Biochemist: What surface does this nanobody cover on its target, a DUF2147 domain-containing protein from Alphaproteobacteria?

Structural biologist: A patch of strands with neighboring loops and short helices. All structures and binding effects here are computed, not measured.

Biochemist: Here is the target: MTRFLSWAAALGLAALTAAPALAASASPVGSWEVTTGEARYKITACGDNGELCAKLIWLRDDQRTEQNLAVLNKYVVRGAEQTTANEWQGNVLFDGKAYEGRMTLKSTNYMTLKGCSGILCQTYQLTRI

And the starting nanobody, numbered sequentially rather than by an antibody scheme: QVQLQESGGGLVQAGGSLRLSCTASGRTFSLYAMGWFRQAPGKEREFVATVNPYGTSTDYADSVKGRFTISRDNAKNTVYLQMNSLKPEDTAVYYCAAAENTPSFAPIKFDYWGQGTQVTVSS

Here is the predicted structure of the unmutated complex.
């Protein structure tokens, strides 16, 4: 009556390399306002590899100079690529030129945007809206 | 379009403190990022500090980090440079400068300059 020979040939697939748990971080995608209320930006996905773009979508009345209106509803950051869990780097676009730009997500609802030429930089603090 | 006037320079002993002020007139002050530059005799003008139009973001030259603080009071159209732990190498003419705000995050271009105020740090 019946022999039970169980072949325990479990060739373990050691292929479960968990990707880093970057999915726990909030995304910069969404709408943002400078903490002092001067301007609002919309951040969207804009490339095939998770690149981000930022569009200036609103100016407070006292910021609606001729220079600033020229960039309203236009992209001011293009093609920002993720460099760390909370940081993206891409181009700041101004007057037909591209400058180094950095988005840093400080928390789910707080971030900074920074543009530089050498040591001269401009940084904005933003809250999600 | 904006006119700038520095004050508060003078002679101070090494290790001492001094506060510079710069008052703006002409155009709306909150349209401008503000900066301080300095020029020692026989040297090129160098960057010291900058503050955004809103007073919420600052940057400093490495040589002054932790010793100098830039701030602004938009109600008084005034930018300040608090200088602590002064050294003889801080001796220079200090210039206030202004740049129009750009919501595109482009680098700051300083087009407007004050006349300068002398700071002398004795050993």
């Amino acid at each position: 009556m019946t022999r039970f020979l169980s072949w325990a040939a479990a060739l373990g697939l050691a292929a479960l390399t968990a990707a880093p748990a970057l999915a726990a971080s909030a995304s910069p995608v969404g709408s943002w306002e400078v903490t002092t209320g001067e301007a609002r930006y919309k951040i969207t996905a804009c490339g095939d590899n998770g690149e981000l773009c930022a569009k200036l979508i609103w100016l407070r009345d006292d910021q609606r100079t001729e220079q600033n209106l020229a960039v309203l509803n236009k992209y001011v950051v293009r093609g920002a690529e993720q460099t760390t869990a909370n940081e993206w780097q891409g181009n700041v676009l101004f007057d037909g030129k591209a400058y180094e730009g950095r988005m840093t997500l400080k928390s789910t609802n707080y971030m900074t945007l920074k543009g530089c030429s050498g040591i001269l930089c401009q940084t904005y603090q933003l809250t999600r809206i | 379009q904006v006119q700038l006037q520095e004050s508060g320079g003078g002679l101070v002993q090494a290790g001492g403190s001094l506060r510079l002020s710069c008052t703006a007139s002409g155009r709306t002050f909150s349209l401008y990022a503000m900066g301080w530059f300095r020029q020692a005799p026989g040297k090129e003008r160098e960057f010291v500090a900058t503050v955004n139009p809103y007073g919420t973001s600052t940057d400093y030259a490495d040589s002054v980090k932790g010793r100098f603080t830039i701030s602004r009071d938009n109600a008084k159209n005034t930018v300040y440079l608090q200088m602590n732990s002064l050294k003889p190498e801080d001796t220079a003419v200090y210039y206030c400068a202004a740049a129009e705000n750009t919501p595109s995050f482009a680098p700051i271009k300083f087009d407007y300059w004050g006349q300068g105020t002398q700071v002398t740090v004795s050993s």

The first step is L31E, in the binder's CDR1. True or false: it binds less tightly than the start.

Structural biologist: True, it is predicted to bind less tightly. A greasy side chain becomes an acid, but neither design has a reliable pose, so contacts cannot explain the loss.

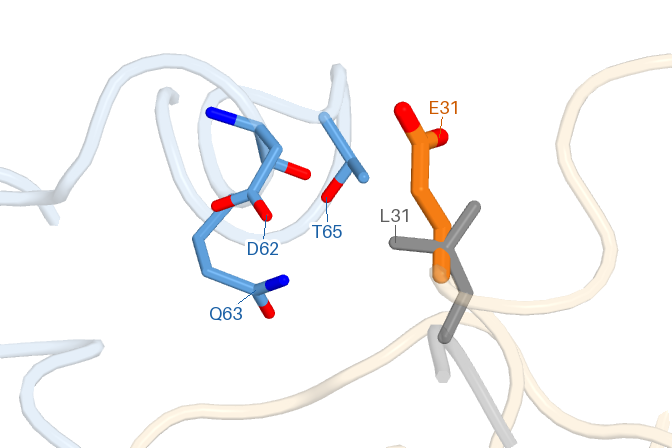
L31E near target D62, Q63 and T65, with the old side chain gray, the new one orange and target residues blue. These views use one predicted model apiece and draw its polar contacts as dashes; the description keeps to bonds found in a majority of the models.

Biochemist: Does P103Q, in CDR3, give the target a stronger partner?

Structural biologist: No, a weaker one is predicted. Glutamine is polar and more flexible than proline, but again neither design docks convincingly. The start remains the running best.

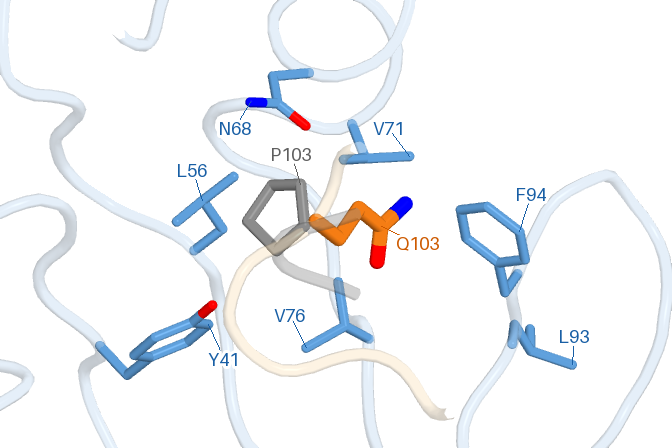
P103Q with target Y41, L56, N68, V71 and F94.

Biochemist: Can P103L out-bind the running best?

Structural biologist: Yes, in the model it can, and a credible pose appears. L103 packs against target E38, A39, L59, Q63, N68 and Y124, while its backbone hydrogen-bonds to Y41 and N68. Glutamine also frees the backbone from proline's ring without helping, so the hydrophobic side chain probably matters. P103L is carried forward.

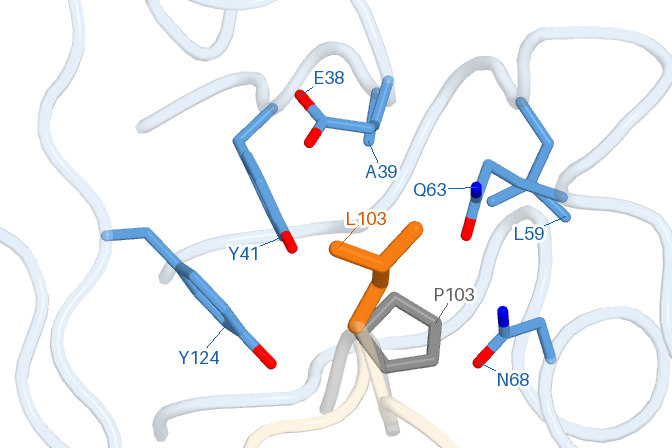
P103L with target E38, A39, Y41, L59, Q63, N68 and Y124.

Biochemist: Rate A106V, also in CDR3, as positive, negative or null for affinity.

Structural biologist: Negative, most likely. Alanine rests against target F94, and with valine the pose becomes uncertain. There may be no room for a branched side chain.

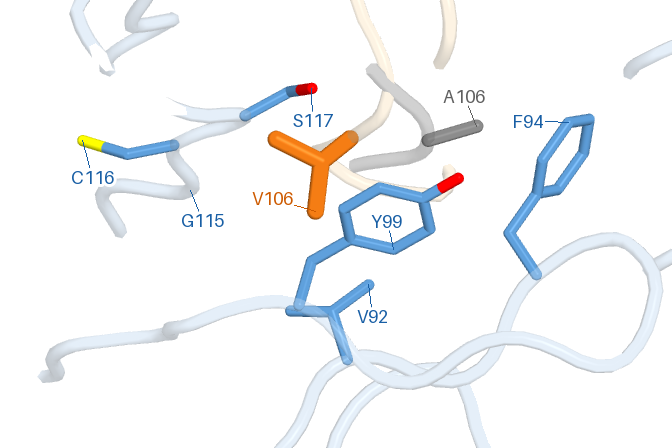
A106V with target V92, F94, Y99 and S117.

Biochemist: Is binding enhanced by S57H, in CDR2?

Structural biologist: No, predicted binding is essentially unaltered. Serine grazes target T123, and histidine grazes C121 instead. Neither engages much, so serine stays.

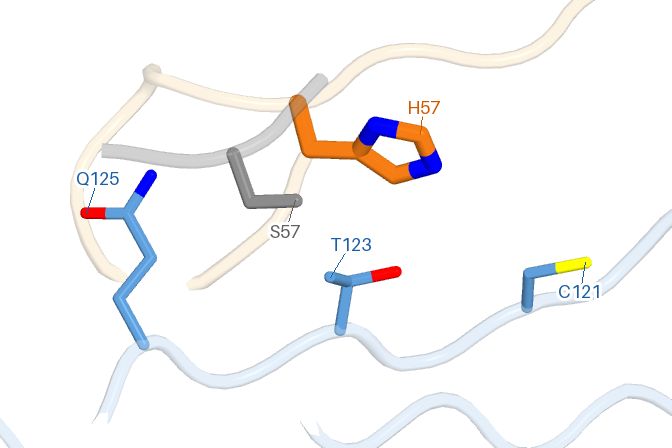
S57H with target C121, T123 and Q125.

Biochemist: True or false: Y54V, in CDR2, binds less tightly than the running best.

Structural biologist: False; computed binding is roughly equal. Tyrosine lies against target T36 and E38 and hydrogen-bonds to R60, whereas valine only brushes E38. A new hydrogen bond from the binder's A106 backbone to target Q122 may compensate. Tyrosine stays.

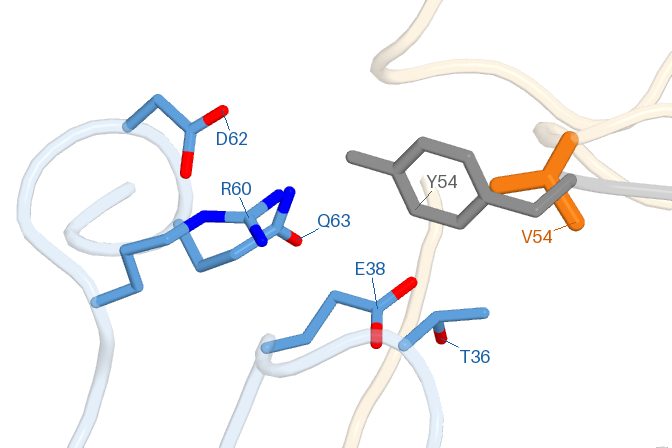
Y54V with target T36, E38 and R60.

Biochemist: Would S104D, in CDR3, make a stronger partner?

Structural biologist: No, a far weaker one is expected. Serine sits against target V71, and with aspartate no dependable pose remains. A larger, charged group probably suits that hydrophobic neighbor poorly.

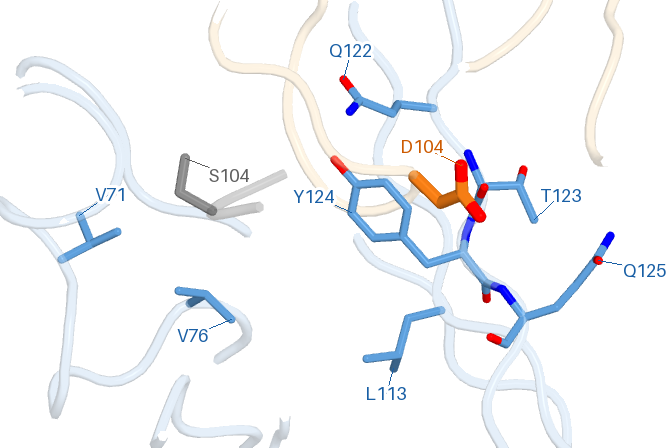
S104D, overlaid on the earlier design's pose, with target V71, V76, L113 and Y124.

Biochemist: Can T102V, in CDR3, out-bind the running best?

Structural biologist: No, it ties in the prediction. Threonine packs against target Q67 and hydrogen-bonds to Q122 through side chain and backbone. Valine, similar in shape but lacking the hydroxyl, keeps only a backbone bond to Y124. Binder S57 gains a bond to the target's T123 backbone, perhaps offsetting the losses. Threonine stays.

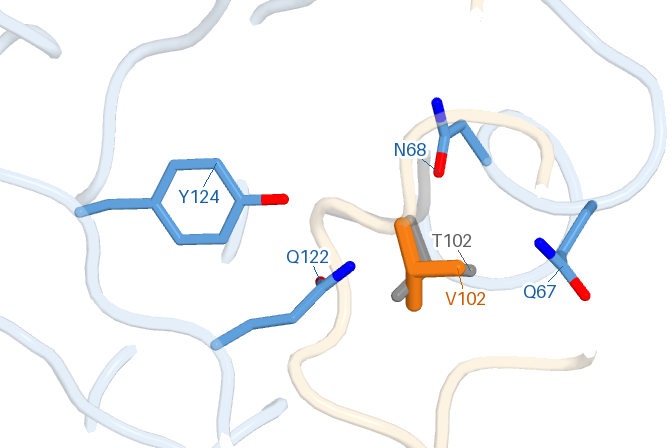
T102V with target Q67, N68, Q122 and Y124.

Biochemist: How does A33I, in CDR1, rate for affinity: positive, negative or null?

Structural biologist: Strongly positive, by the computation. Alanine makes no lasting contact, while isoleucine reaches target Q122. It plausibly fills a gap beside a residue that CDR3 also holds. A33I joins P103L in the running best.

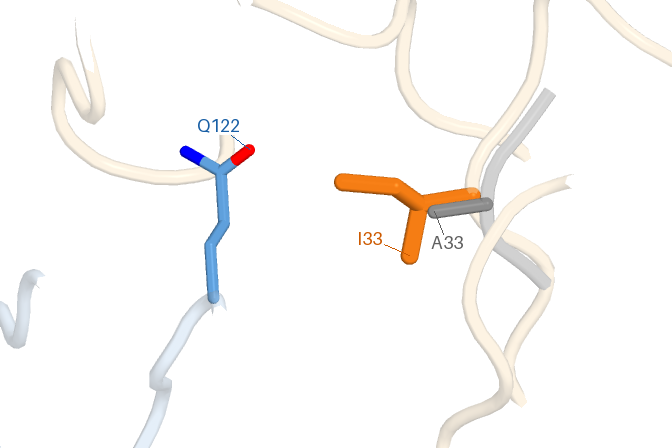
A33I with target Q122.

Biochemist: Does R27L, in CDR1, enhance binding?

Structural biologist: Yes, modelled binding is enhanced. Neither arginine nor leucine touches the target consistently, though binder F105 now also packs against target K114. The effect may be indirect, and the contacts don't establish its cause. R27L is kept.

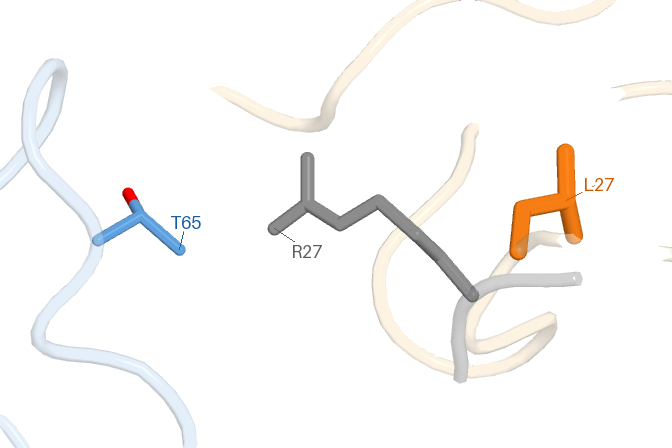
R27L with target T65.

Biochemist: True or false: P107I, in CDR3, binds less tightly than the running best.

Structural biologist: True, much less tightly in the model. Proline nestles against target F94, Y99 and S117, and isoleucine leaves the pose unresolved. Proline's ring probably both fits those aromatics and holds the loop in shape.

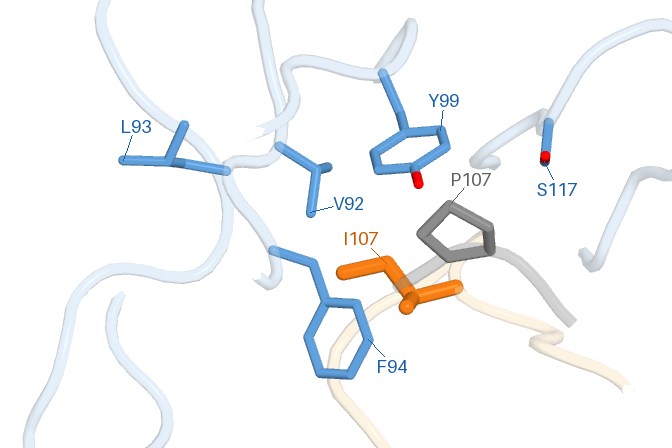
P107I with target F94, Y99 and S117.

Biochemist: Does S104N, back in CDR3, give the target a stronger partner?

Structural biologist: No, a much weaker one is predicted. Asparagine keeps serine's contact with target V71 and adds V76, but binder F105 loses K114. Neutral asparagine and charged aspartate both fare badly, so charge alone is not the explanation. This hydrophobic spot seems to reject larger polar groups.

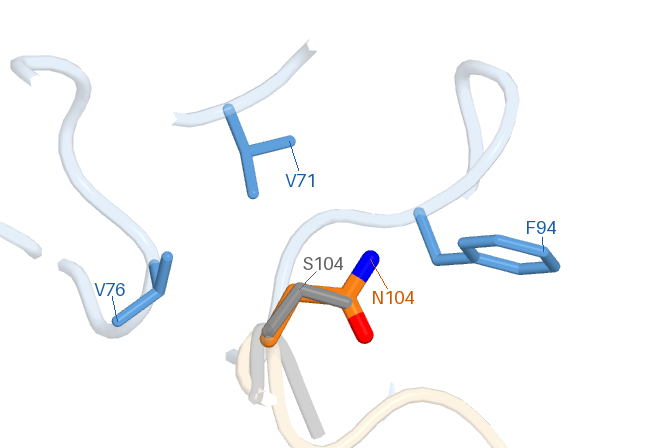
S104N with target V71, V76 and F94.

Biochemist: Can S57A, in CDR2, out-bind the running best?

Structural biologist: No, the model has it tying. Alanine rests on target T123, as serine now does. Binder I108 and F110 gain contacts with target C121 and L120, respectively, without a clear benefit. Together with histidine, this suggests a tolerant position. Serine stays.

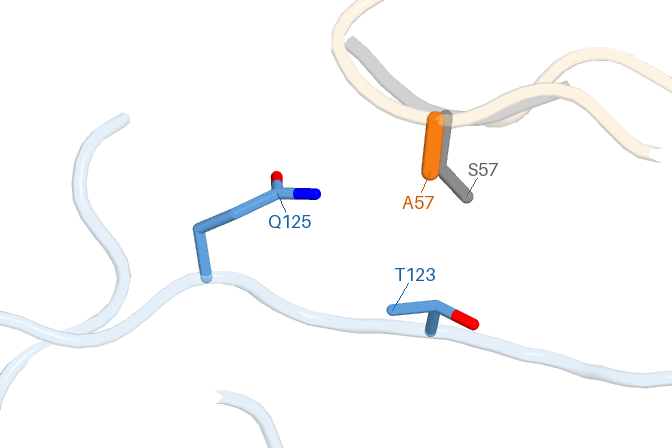
S57A with target T123 and Q125.

Biochemist: Rate F105W, in CDR3, for affinity.

Structural biologist: Strongly negative, the prediction says. Phenylalanine sits among target Y41, V76, V92, L113, K114, G115 and Y124. Tryptophan adds A54, V77 and a hydrogen bond to Y41, but gives up K114 and G115. The binder's A106 backbone also loses a bond to target Q122 that the running best has. The larger ring probably shifts the loop, costing more than it gains.

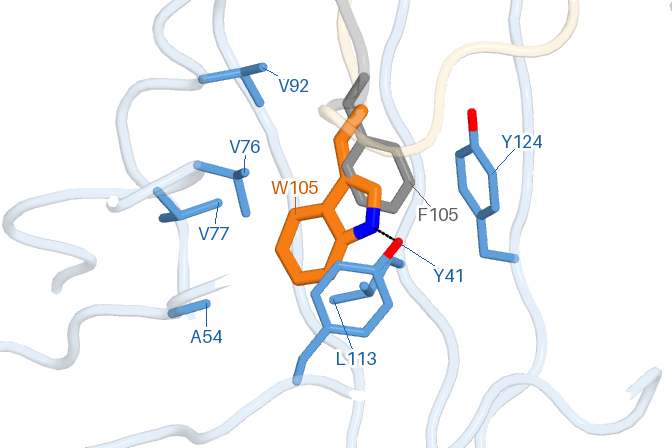
F105W with target Y41, A54, V76, V77, V92, L113 and Y124.

Biochemist: Is binding enhanced by L31T, in CDR1?

Structural biologist: No, predicted binding is greatly diminished. Leucine lightly touches target D62, Q63 and T65; threonine skims only the first two. Binder N101 gains a hydrogen bond to target Q63, but the F105 contact with K114 and the A106 bond to Q122 disappear. Glutamate also loses here, so leucine's hydrophobic bulk may support the loops, though its own contacts explain little.

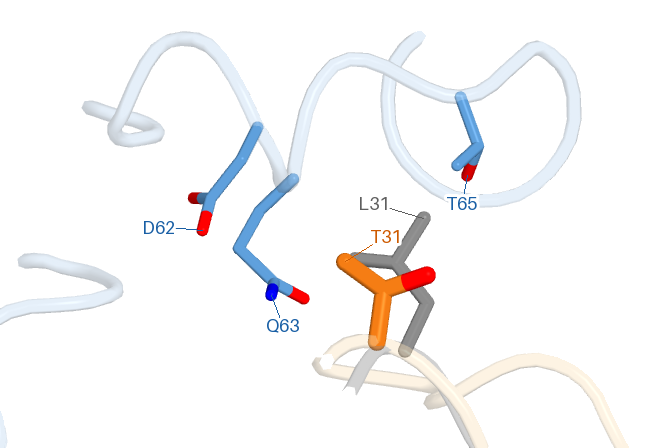
L31T with target D62, Q63 and T65.

Biochemist: Which design is best overall?

Structural biologist: The one carrying P103L, A33I and R27L, with a confidently modelled interface and far better predicted binding than the start: QVQLQESGGGLVQAGGSLRLSCTASGLTFSLYIMGWFRQAPGKEREFVATVNPYGTSTDYADSVKGRFTISRDNAKNTVYLQMNSLKPEDTAVYYCAAAENTLSFAPIKFDYWGQGTQVTVSS

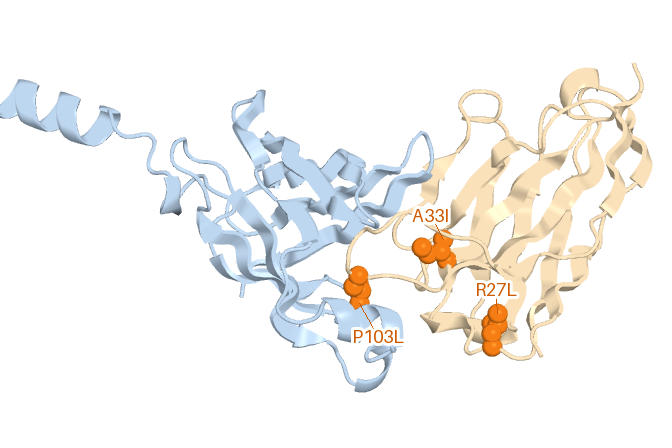
The final complex, with the target pale blue, the binder pale orange and side chains that differ from the start as orange spheres.

Biochemist: So what does this target want from a binder?

Structural biologist: The predictions favor a closely fitted, largely hydrophobic CDR3. That means leucine at 103 against target A39 and Y124, phenylalanine at 105 in the pocket around Y41, V76, V92 and L113, and proline at 107 against F94 and Y99. Between them, 104 and 106 do best as small serine and alanine.

Around that core, binder E100, N101 and T102 hydrogen-bond to target Q67, Y124 and Q122, respectively. Binder I108 and framework F47 cover target L120, though neither is varied. In CDR1, the predictions favor isoleucine at 33 against target Q122, and leucines at 27 and 31. Positions 54, 57 and 102 tolerate the changes tried, without gain.

They argue against polar replacements at 31 or 103, extra bulk at 104, 105 or 106, and giving up the proline at 107.